The starting design is a 76-residue minibinder that lays two helices against a bacterial HicB family antitoxin, from a type II toxin-antitoxin system.

Target: MKDRKYRVVFERDESGAWIARVPSVRGCHTHGRTLDQARRRIREALGLWVDDADRAELVEDIRLPTSIKEVISRSRESRREAENRRAKAQEATSRAARTLVDDLHLGLRDTAELLGLSHQRVQQLIRG

Starting design: GRLEREIARVIRKIRTIKDLIRELVRDMREYRRENGAGSRRSRRTLRRFRRIIRDTIIRKIRLIARLERLLAEAAA

The two are predicted to dock like this:
């Protein structure tokens, strides 16, 4: 138990901006037009009250309705799945290019034609 | 030494808090210019700004008092 942790609560105010506060440190609160501005300002503000702010872990509690949190989570998961599928397709394409060139001895132009890629792209995939 | 390091630390905190107050006041004035002060929503928002600024100014006053004590100690 060497590092201090501070919970930081971010809430939207009625204007749609952000209020940040550190509940464990009385008087440590601030305002930002964006979440990033509020995040920057609350770490600066915390350093005014405590000496360990630069080394401390800030545990963020971003207050949003549960339905909105679920929308964000689904977006992130969908994007991660797309990235994984893209990576798998790239690996399969690389293997196909190497098979066609190294095992079947096709020229790079024929390999590119069969895979629907540029000649330059096939060269890149073969070289690694 | 230790006293000199503490003085430097407090001076940095005072610089930081002056910048933060300036930014908060600027944000409040921009909000007021764009939204006015007459609606229930805007009055609540402006009260929130003033509270945050007040608490930050109180902390600044305490930091300045601490600096004055440290400088007096260093001069003795």

The binder's first helix runs along the target's helical Arg41, Ala45 and Leu48. Its second stretches from the target's Glu14 loop across strand residues His29 to His31 to Trp49. All structures and effects of edits here are computed predictions, not measurements.

## Trial 1: R59Y

Binder Arg59, in the second helix, rests against target Leu48 and Trp49 and hydrogen-bonds to Leu48's backbone. Does R59Y hurt or help binding?

Result: It hurts predicted binding, and the starting design remains the running best. The variant cannot be placed reliably; a rigid ring may fit poorly here.

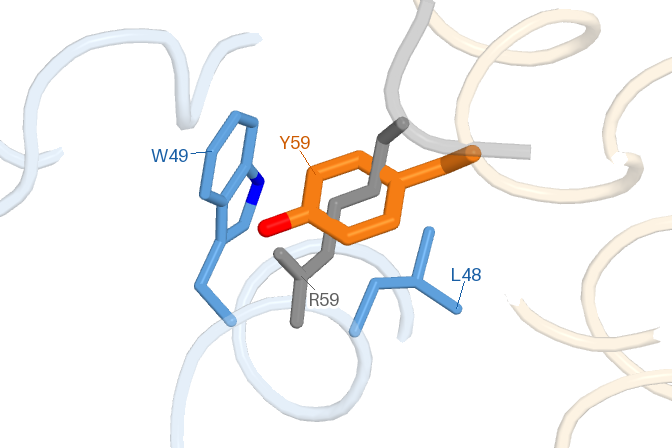
R59Y beside target Leu48 and Trp49, with the old side chain gray, the new one orange and target residues blue. Only one of the repeated predictions is pictured each time, with dashes for its possible hydrogen bonds; a bond that most other predictions lack is treated as absent in the text.

## Trial 2: I52P

Binder Ile52, in the second helix, lies against target His29 and Thr30. How does I52P affect affinity?

Result: Predicted affinity falls sharply, with no dependable pose. Proline lacks a backbone hydrogen-bond donor and probably distorts the helix.

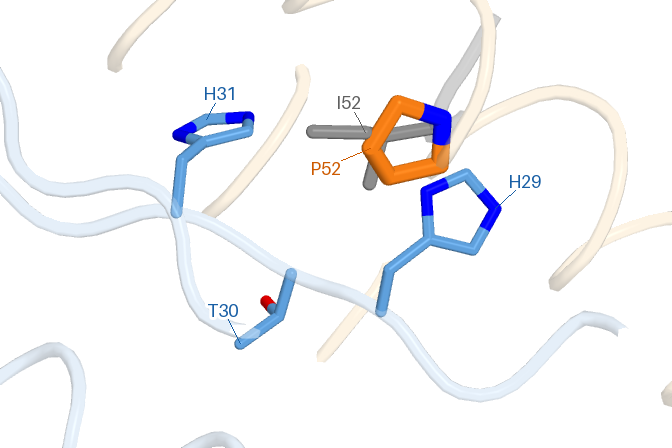
I52P beside target His29, Thr30 and His31.

## Trial 3: T45V

Binder Thr45, in the second helix, only grazes target Asp13 and Ser15. Is binding impaired by T45V?

Result: Not at all; predicted binding is greatly enhanced, and this becomes the running best. Valine settles against target Glu14 and Ser15, while binder Asp55 reaches target Gly27 and binder Glu30 loses its salt bridge to target Arg33. Replacing a hydroxyl with a methyl plausibly improves packing against the loop.

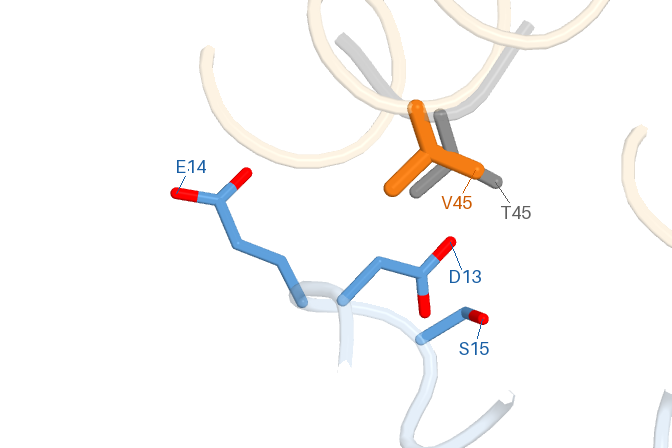
T45V beside target Asp13, Glu14 and Ser15.

## Trial 4: E23Q

Binder Glu23, in the first helix, forms a salt bridge with target Arg41. Would E23Q be worth keeping?

Result: Not especially; predicted binding barely changes, so it is dropped. Glutamine hydrogen-bonds to the same arginine, which may suffice with binder Asp27 still supplying a charge.

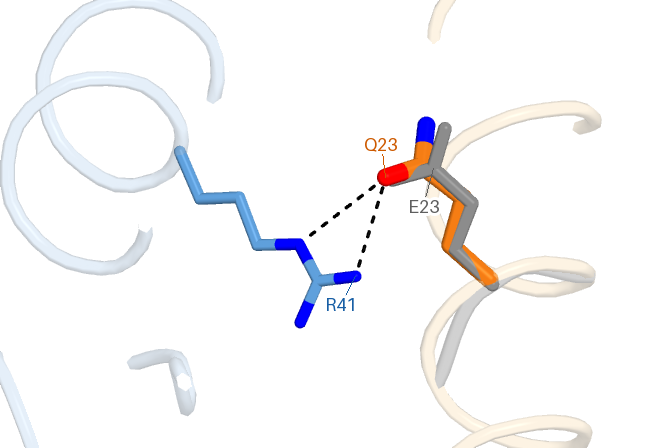
E23Q beside target Arg41.

## Trial 5: I52M/R59A

Binder Ile52 touches target His29 and Thr30; binder Arg59 meets target Trp49 and Leu48's backbone. Does I52M/R59A hurt or help?

Result: It badly hurts predicted binding and is discarded. Methionine additionally reaches target Ile19 and His31, and alanine touches Leu48 and Trp49 without the hydrogen bond. Binder Lys13 and Thr16 come off target Leu48. The longer methionine may shift the binder, but neither edit is tested alone.

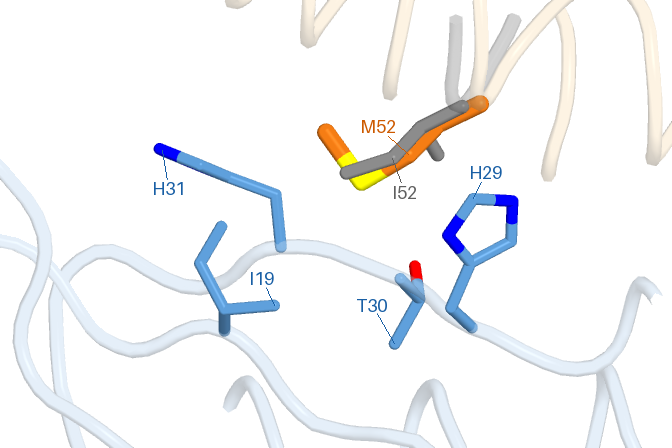
I52M beside target Ile19, His29, Thr30 and His31.

## Trial 6: R41E/D55A

In the second helix, binder Arg41 hydrogen-bonds to target Glu14's backbone; binder Asp55 hydrogen-bonds to target His29 and touches Gly27. What does R41E/D55A do to affinity?

Result: Computed affinity drops steeply, and no reliable pose emerges. Repulsion from Glu14, loss of the His29 bond, or both could be responsible.

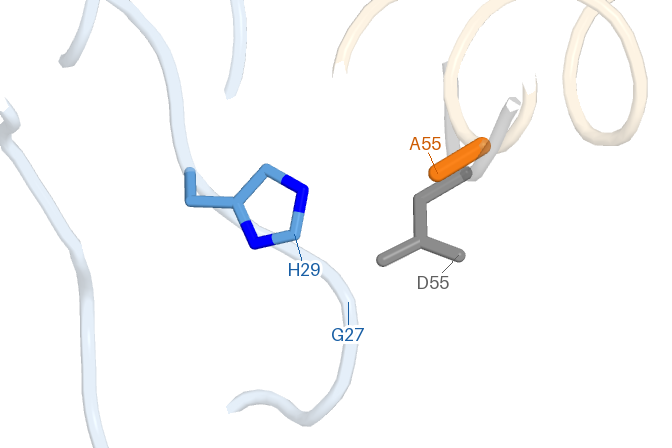
D55A beside target Gly27 and His29.

## Trial 7: F49L

Binder Phe49, in the second helix, leans on target His31. Does F49L impair binding?

Result: No, predicted binding is preserved, though the running best keeps phenylalanine. Leucine also meets His31, suggesting that an aromatic ring is unnecessary.

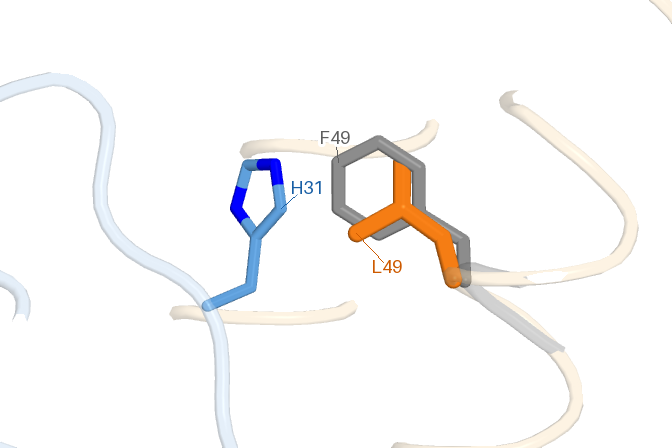
F49L beside target His31.

## Trial 8: R59L

Binder Arg59 touches target Trp49 and bonds to Leu48's backbone. Would R59L be worth adopting?

Result: No, modelled binding declines greatly. Leucine touches both residues but loses the hydrogen bond, and binder Thr16 and Asp55 leave target Leu48 and Gly27, respectively. Its branched bulk may unsettle the fit.

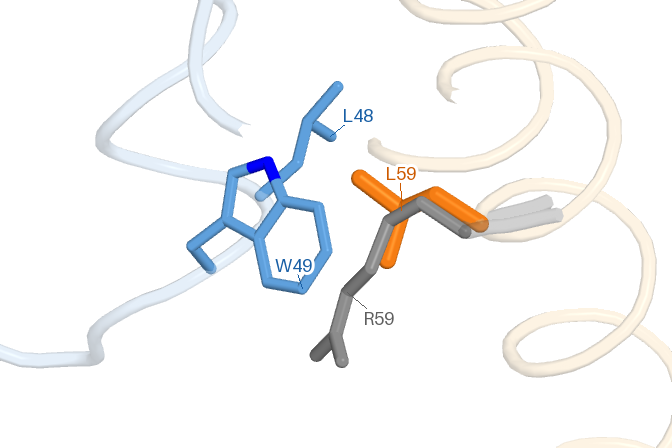
R59L beside target Leu48 and Trp49.

## Trial 9: R44Y/D55Q

Binder Arg44, in the second helix, forms a salt bridge with target Glu14; binder Asp55 meets target Gly27 and His29. Does R44Y/D55Q help or hurt?

Result: It hurts predicted binding severely, leaving the pose uncertain. Glutamine may be a poor substitute for the short acid beside His29, though the tyrosine could also contribute.

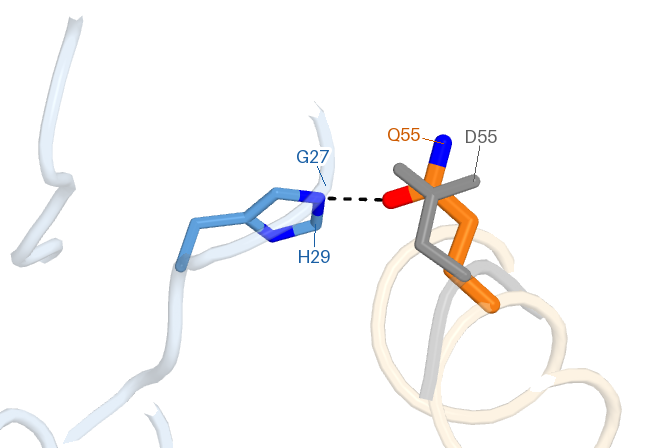
D55Q beside target Gly27 and His29.

## Trial 10: K13V

Binder Lys13, in the first helix, bonds to target Gly47's backbone, touches Leu48 and pairs with Asp51. How does affinity respond to K13V?

Result: Predicted affinity decreases greatly, without a trustworthy pose. Short, uncharged valine can make neither polar contact, which probably explains the loss.

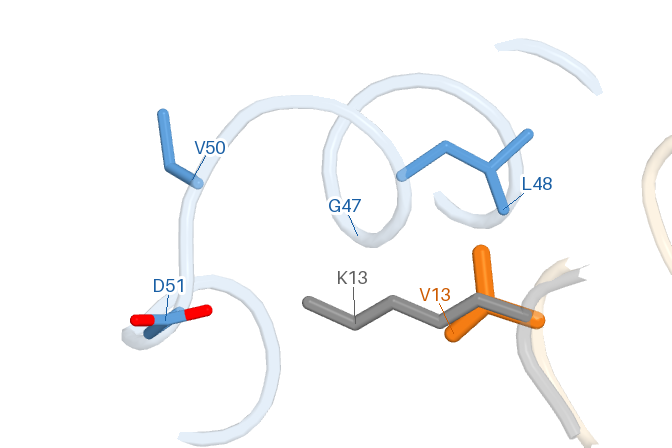
K13V laid onto the earlier design's pose, beside target Gly47, Leu48, Val50 and Asp51.

## Trial 11: T16K/R44K

Binder Thr16, in the first helix, contacts target Glu44 and Leu48; binder Arg44 pairs with target Glu14. Is binding impaired by T16K/R44K?

Result: No, it is expected to hold steady, and the running best stands. Binder Lys16 merely brushes its two neighbours, and Lys44 touches target Glu14 without a salt bridge, so the original contacts seem dispensable.

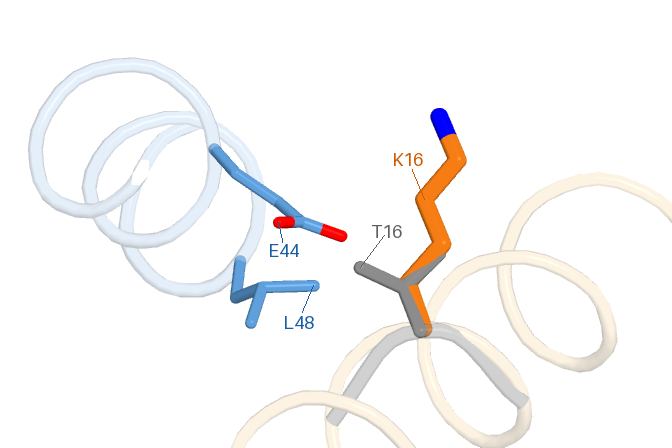
T16K beside target Glu44 and Leu48.

## Trial 12: D27Q/T56Q

Binder Asp27, in the first helix, pairs with target Arg41; binder Thr56, in the second, skims target His29 and Trp49. Is D27Q/T56Q worth keeping?

Result: No, predicted binding declines sharply, and the binder's placement is unclear. Losing the salt bridge or crowding position 56 could each account for this.

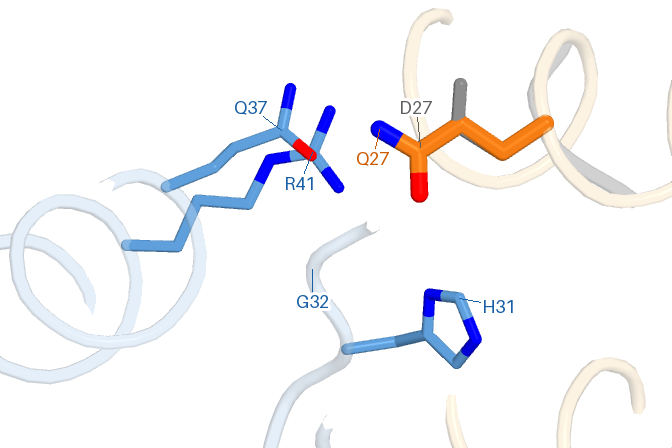
D27Q laid onto the earlier design's pose, beside target His31, Gly32, Gln37 and Arg41.

## Trial 13: F49H/D55R

Binder Phe49 contacts target His31; binder Asp55 contacts target Gly27 and His29. Does F49H/D55R hurt or help?

Result: It greatly hurts computed binding, with no settled pose. Every replacement of Asp55 so far accompanies a large loss, suggesting that the small acid matters, although each comes with another edit.

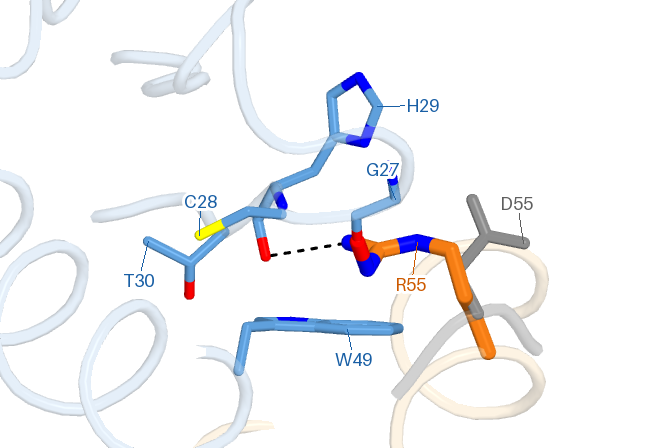
D55R beside target Gly27, Cys28, His29, Thr30 and Trp49.

## Trial 14: D19R/Y31S

In the first helix, binder Asp19 has no lasting target contact, and binder Tyr31 touches target Ser15. What is the effect of D19R/Y31S on affinity?

Result: Predicted affinity increases, and both edits join T45V in the running best. The arginine forms a salt bridge with target Glu44. Binder Ser31 and Val45 leave target Ser15, while binder Glu30 and Glu34 pair with target Arg33. Better charge matching is a plausible cause, but the edits' shares are unknown.

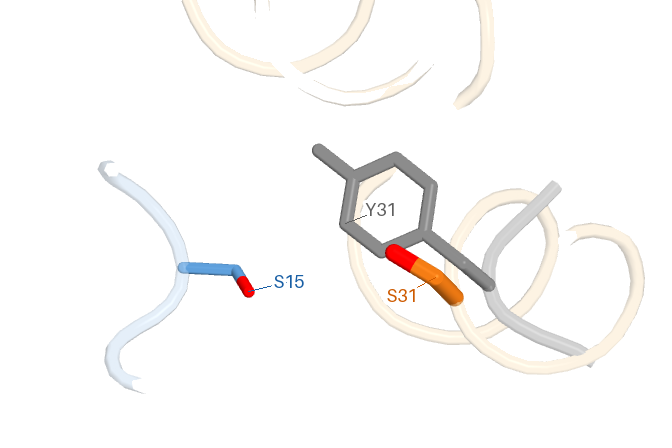
Y31S beside target Ser15.

## Trial 15: I17A/R59A

Binder Ile17, in the first helix, touches target Leu48; binder Arg59 bonds to that residue's backbone and meets target Trp49. Does I17A/R59A impair binding?

Result: Not at all; modelled binding is enhanced, and both edits enter the running best. Both alanines touch Leu48, and binder Ala59 and Arg62 touch Trp49. Binder Lys13 gains a bond to target Val50's backbone, and binder Arg26 no longer sits near the like-charged target Arg41.

Small side chains may let the helices settle around Leu48 as tyrosine or leucine at 59 would not. R59A fares badly alongside I52M, however, so it cannot take the credit alone.

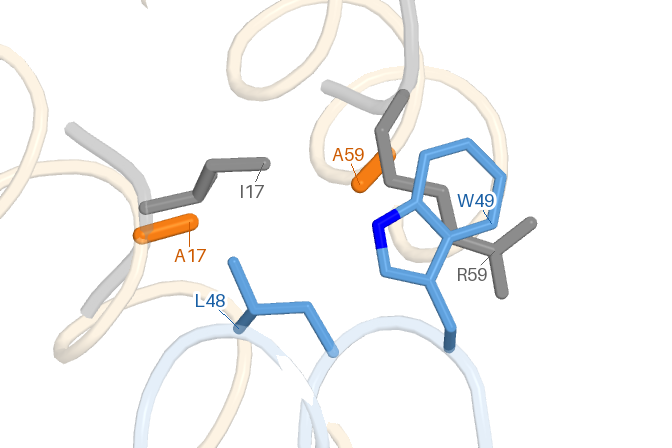
I17A/R59A beside target Leu48 and Trp49.

## Trial 16: R2E/R9M

Binder Arg2 and Arg9, early in the first helix, make no consistent target contact. Would R2E/R9M be worth adopting?

Result: Not especially; predicted binding hardly moves, and the pair is dropped. Methionine reaches target Asp51 while glutamate stays clear, suggesting that both positions are peripheral.

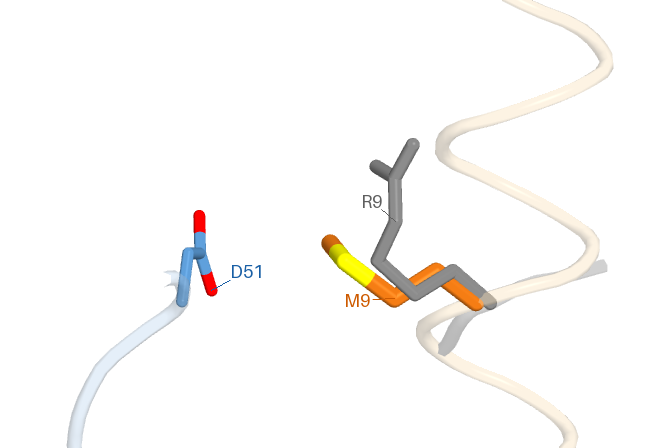
R9M beside target Asp51.

## Trial 17: T16V/R66H

Binder Thr16 touches target Glu44 and Leu48; binder Arg66, in the second helix, pairs with target Asp51. Does T16V/R66H help or hurt?

Result: Neither, in the prediction, so the running best stays. Valine keeps threonine's contacts. Histidine loses the salt bridge, but binder Arg9 now pairs with Asp51, perhaps compensating.

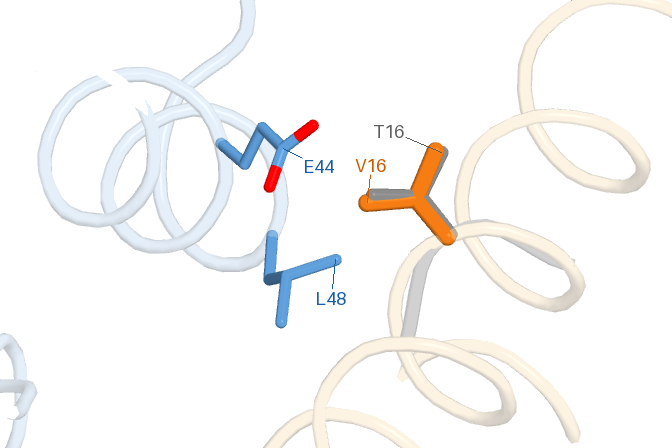
T16V beside target Glu44 and Leu48.

## Trial 18: R44N

Binder Arg44 forms a salt bridge with target Glu14. How does R44N affect affinity?

Result: There is no discernible effect on predicted affinity, and the edit is left out. Asparagine touches and hydrogen-bonds to Glu14, so a charge appears optional here.

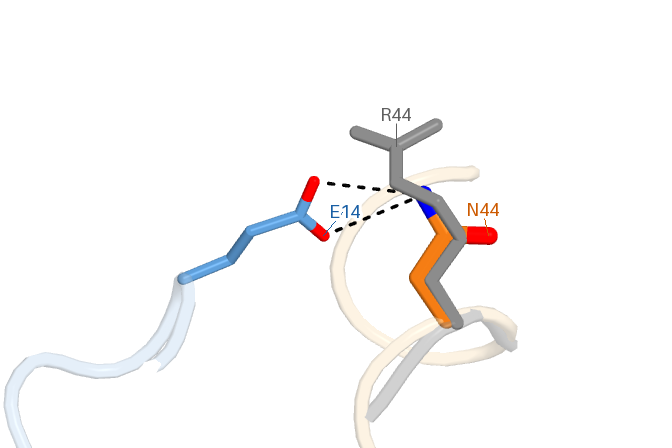
R44N beside target Glu14.

## The overall best

The best design carries I17A/D19R/Y31S/T45V/R59A and is predicted to bind far better than the start, with a confidently modelled interface.

Final design: GRLEREIARVIRKIRTAKRLIRELVRDMRESRRENGAGSRRSRRVLRRFRRIIRDTIIAKIRLIARLERLLAEAAA

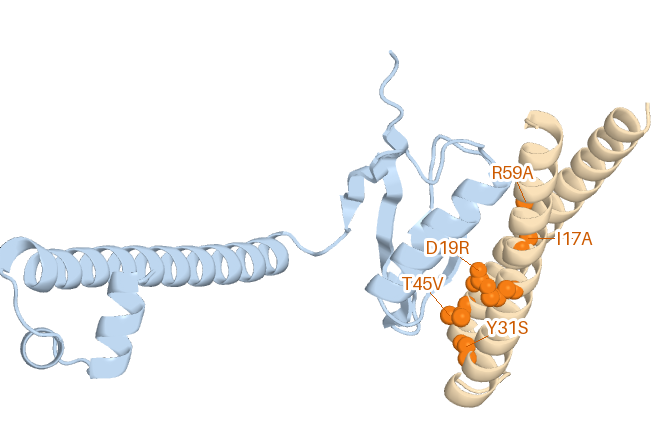
The final complex, with the target pale blue, the binder pale orange and side chains that differ from the start as orange spheres.

On the binder's first helix, the predictions favor complementary charges: Lys13 for target Asp51 and the nearby backbone, and, judging from paired edits, Arg19 for target Glu44 and Asp27 for target Arg41. On the second, they favor Val45 near the target's Glu14 loop, phenylalanine or leucine at 49 against target His31, and probably Ile52 and Asp55 at target His29. Alanines at binder positions 17 and 59, taken together, suit target Leu48 and Trp49.

Binder positions 16, 23 and 44 tolerate the substitutions tried. The predictions argue against proline at 52, bulky uncharged residues at 59 and valine at 13, and, less certainly, against replacing Asp55.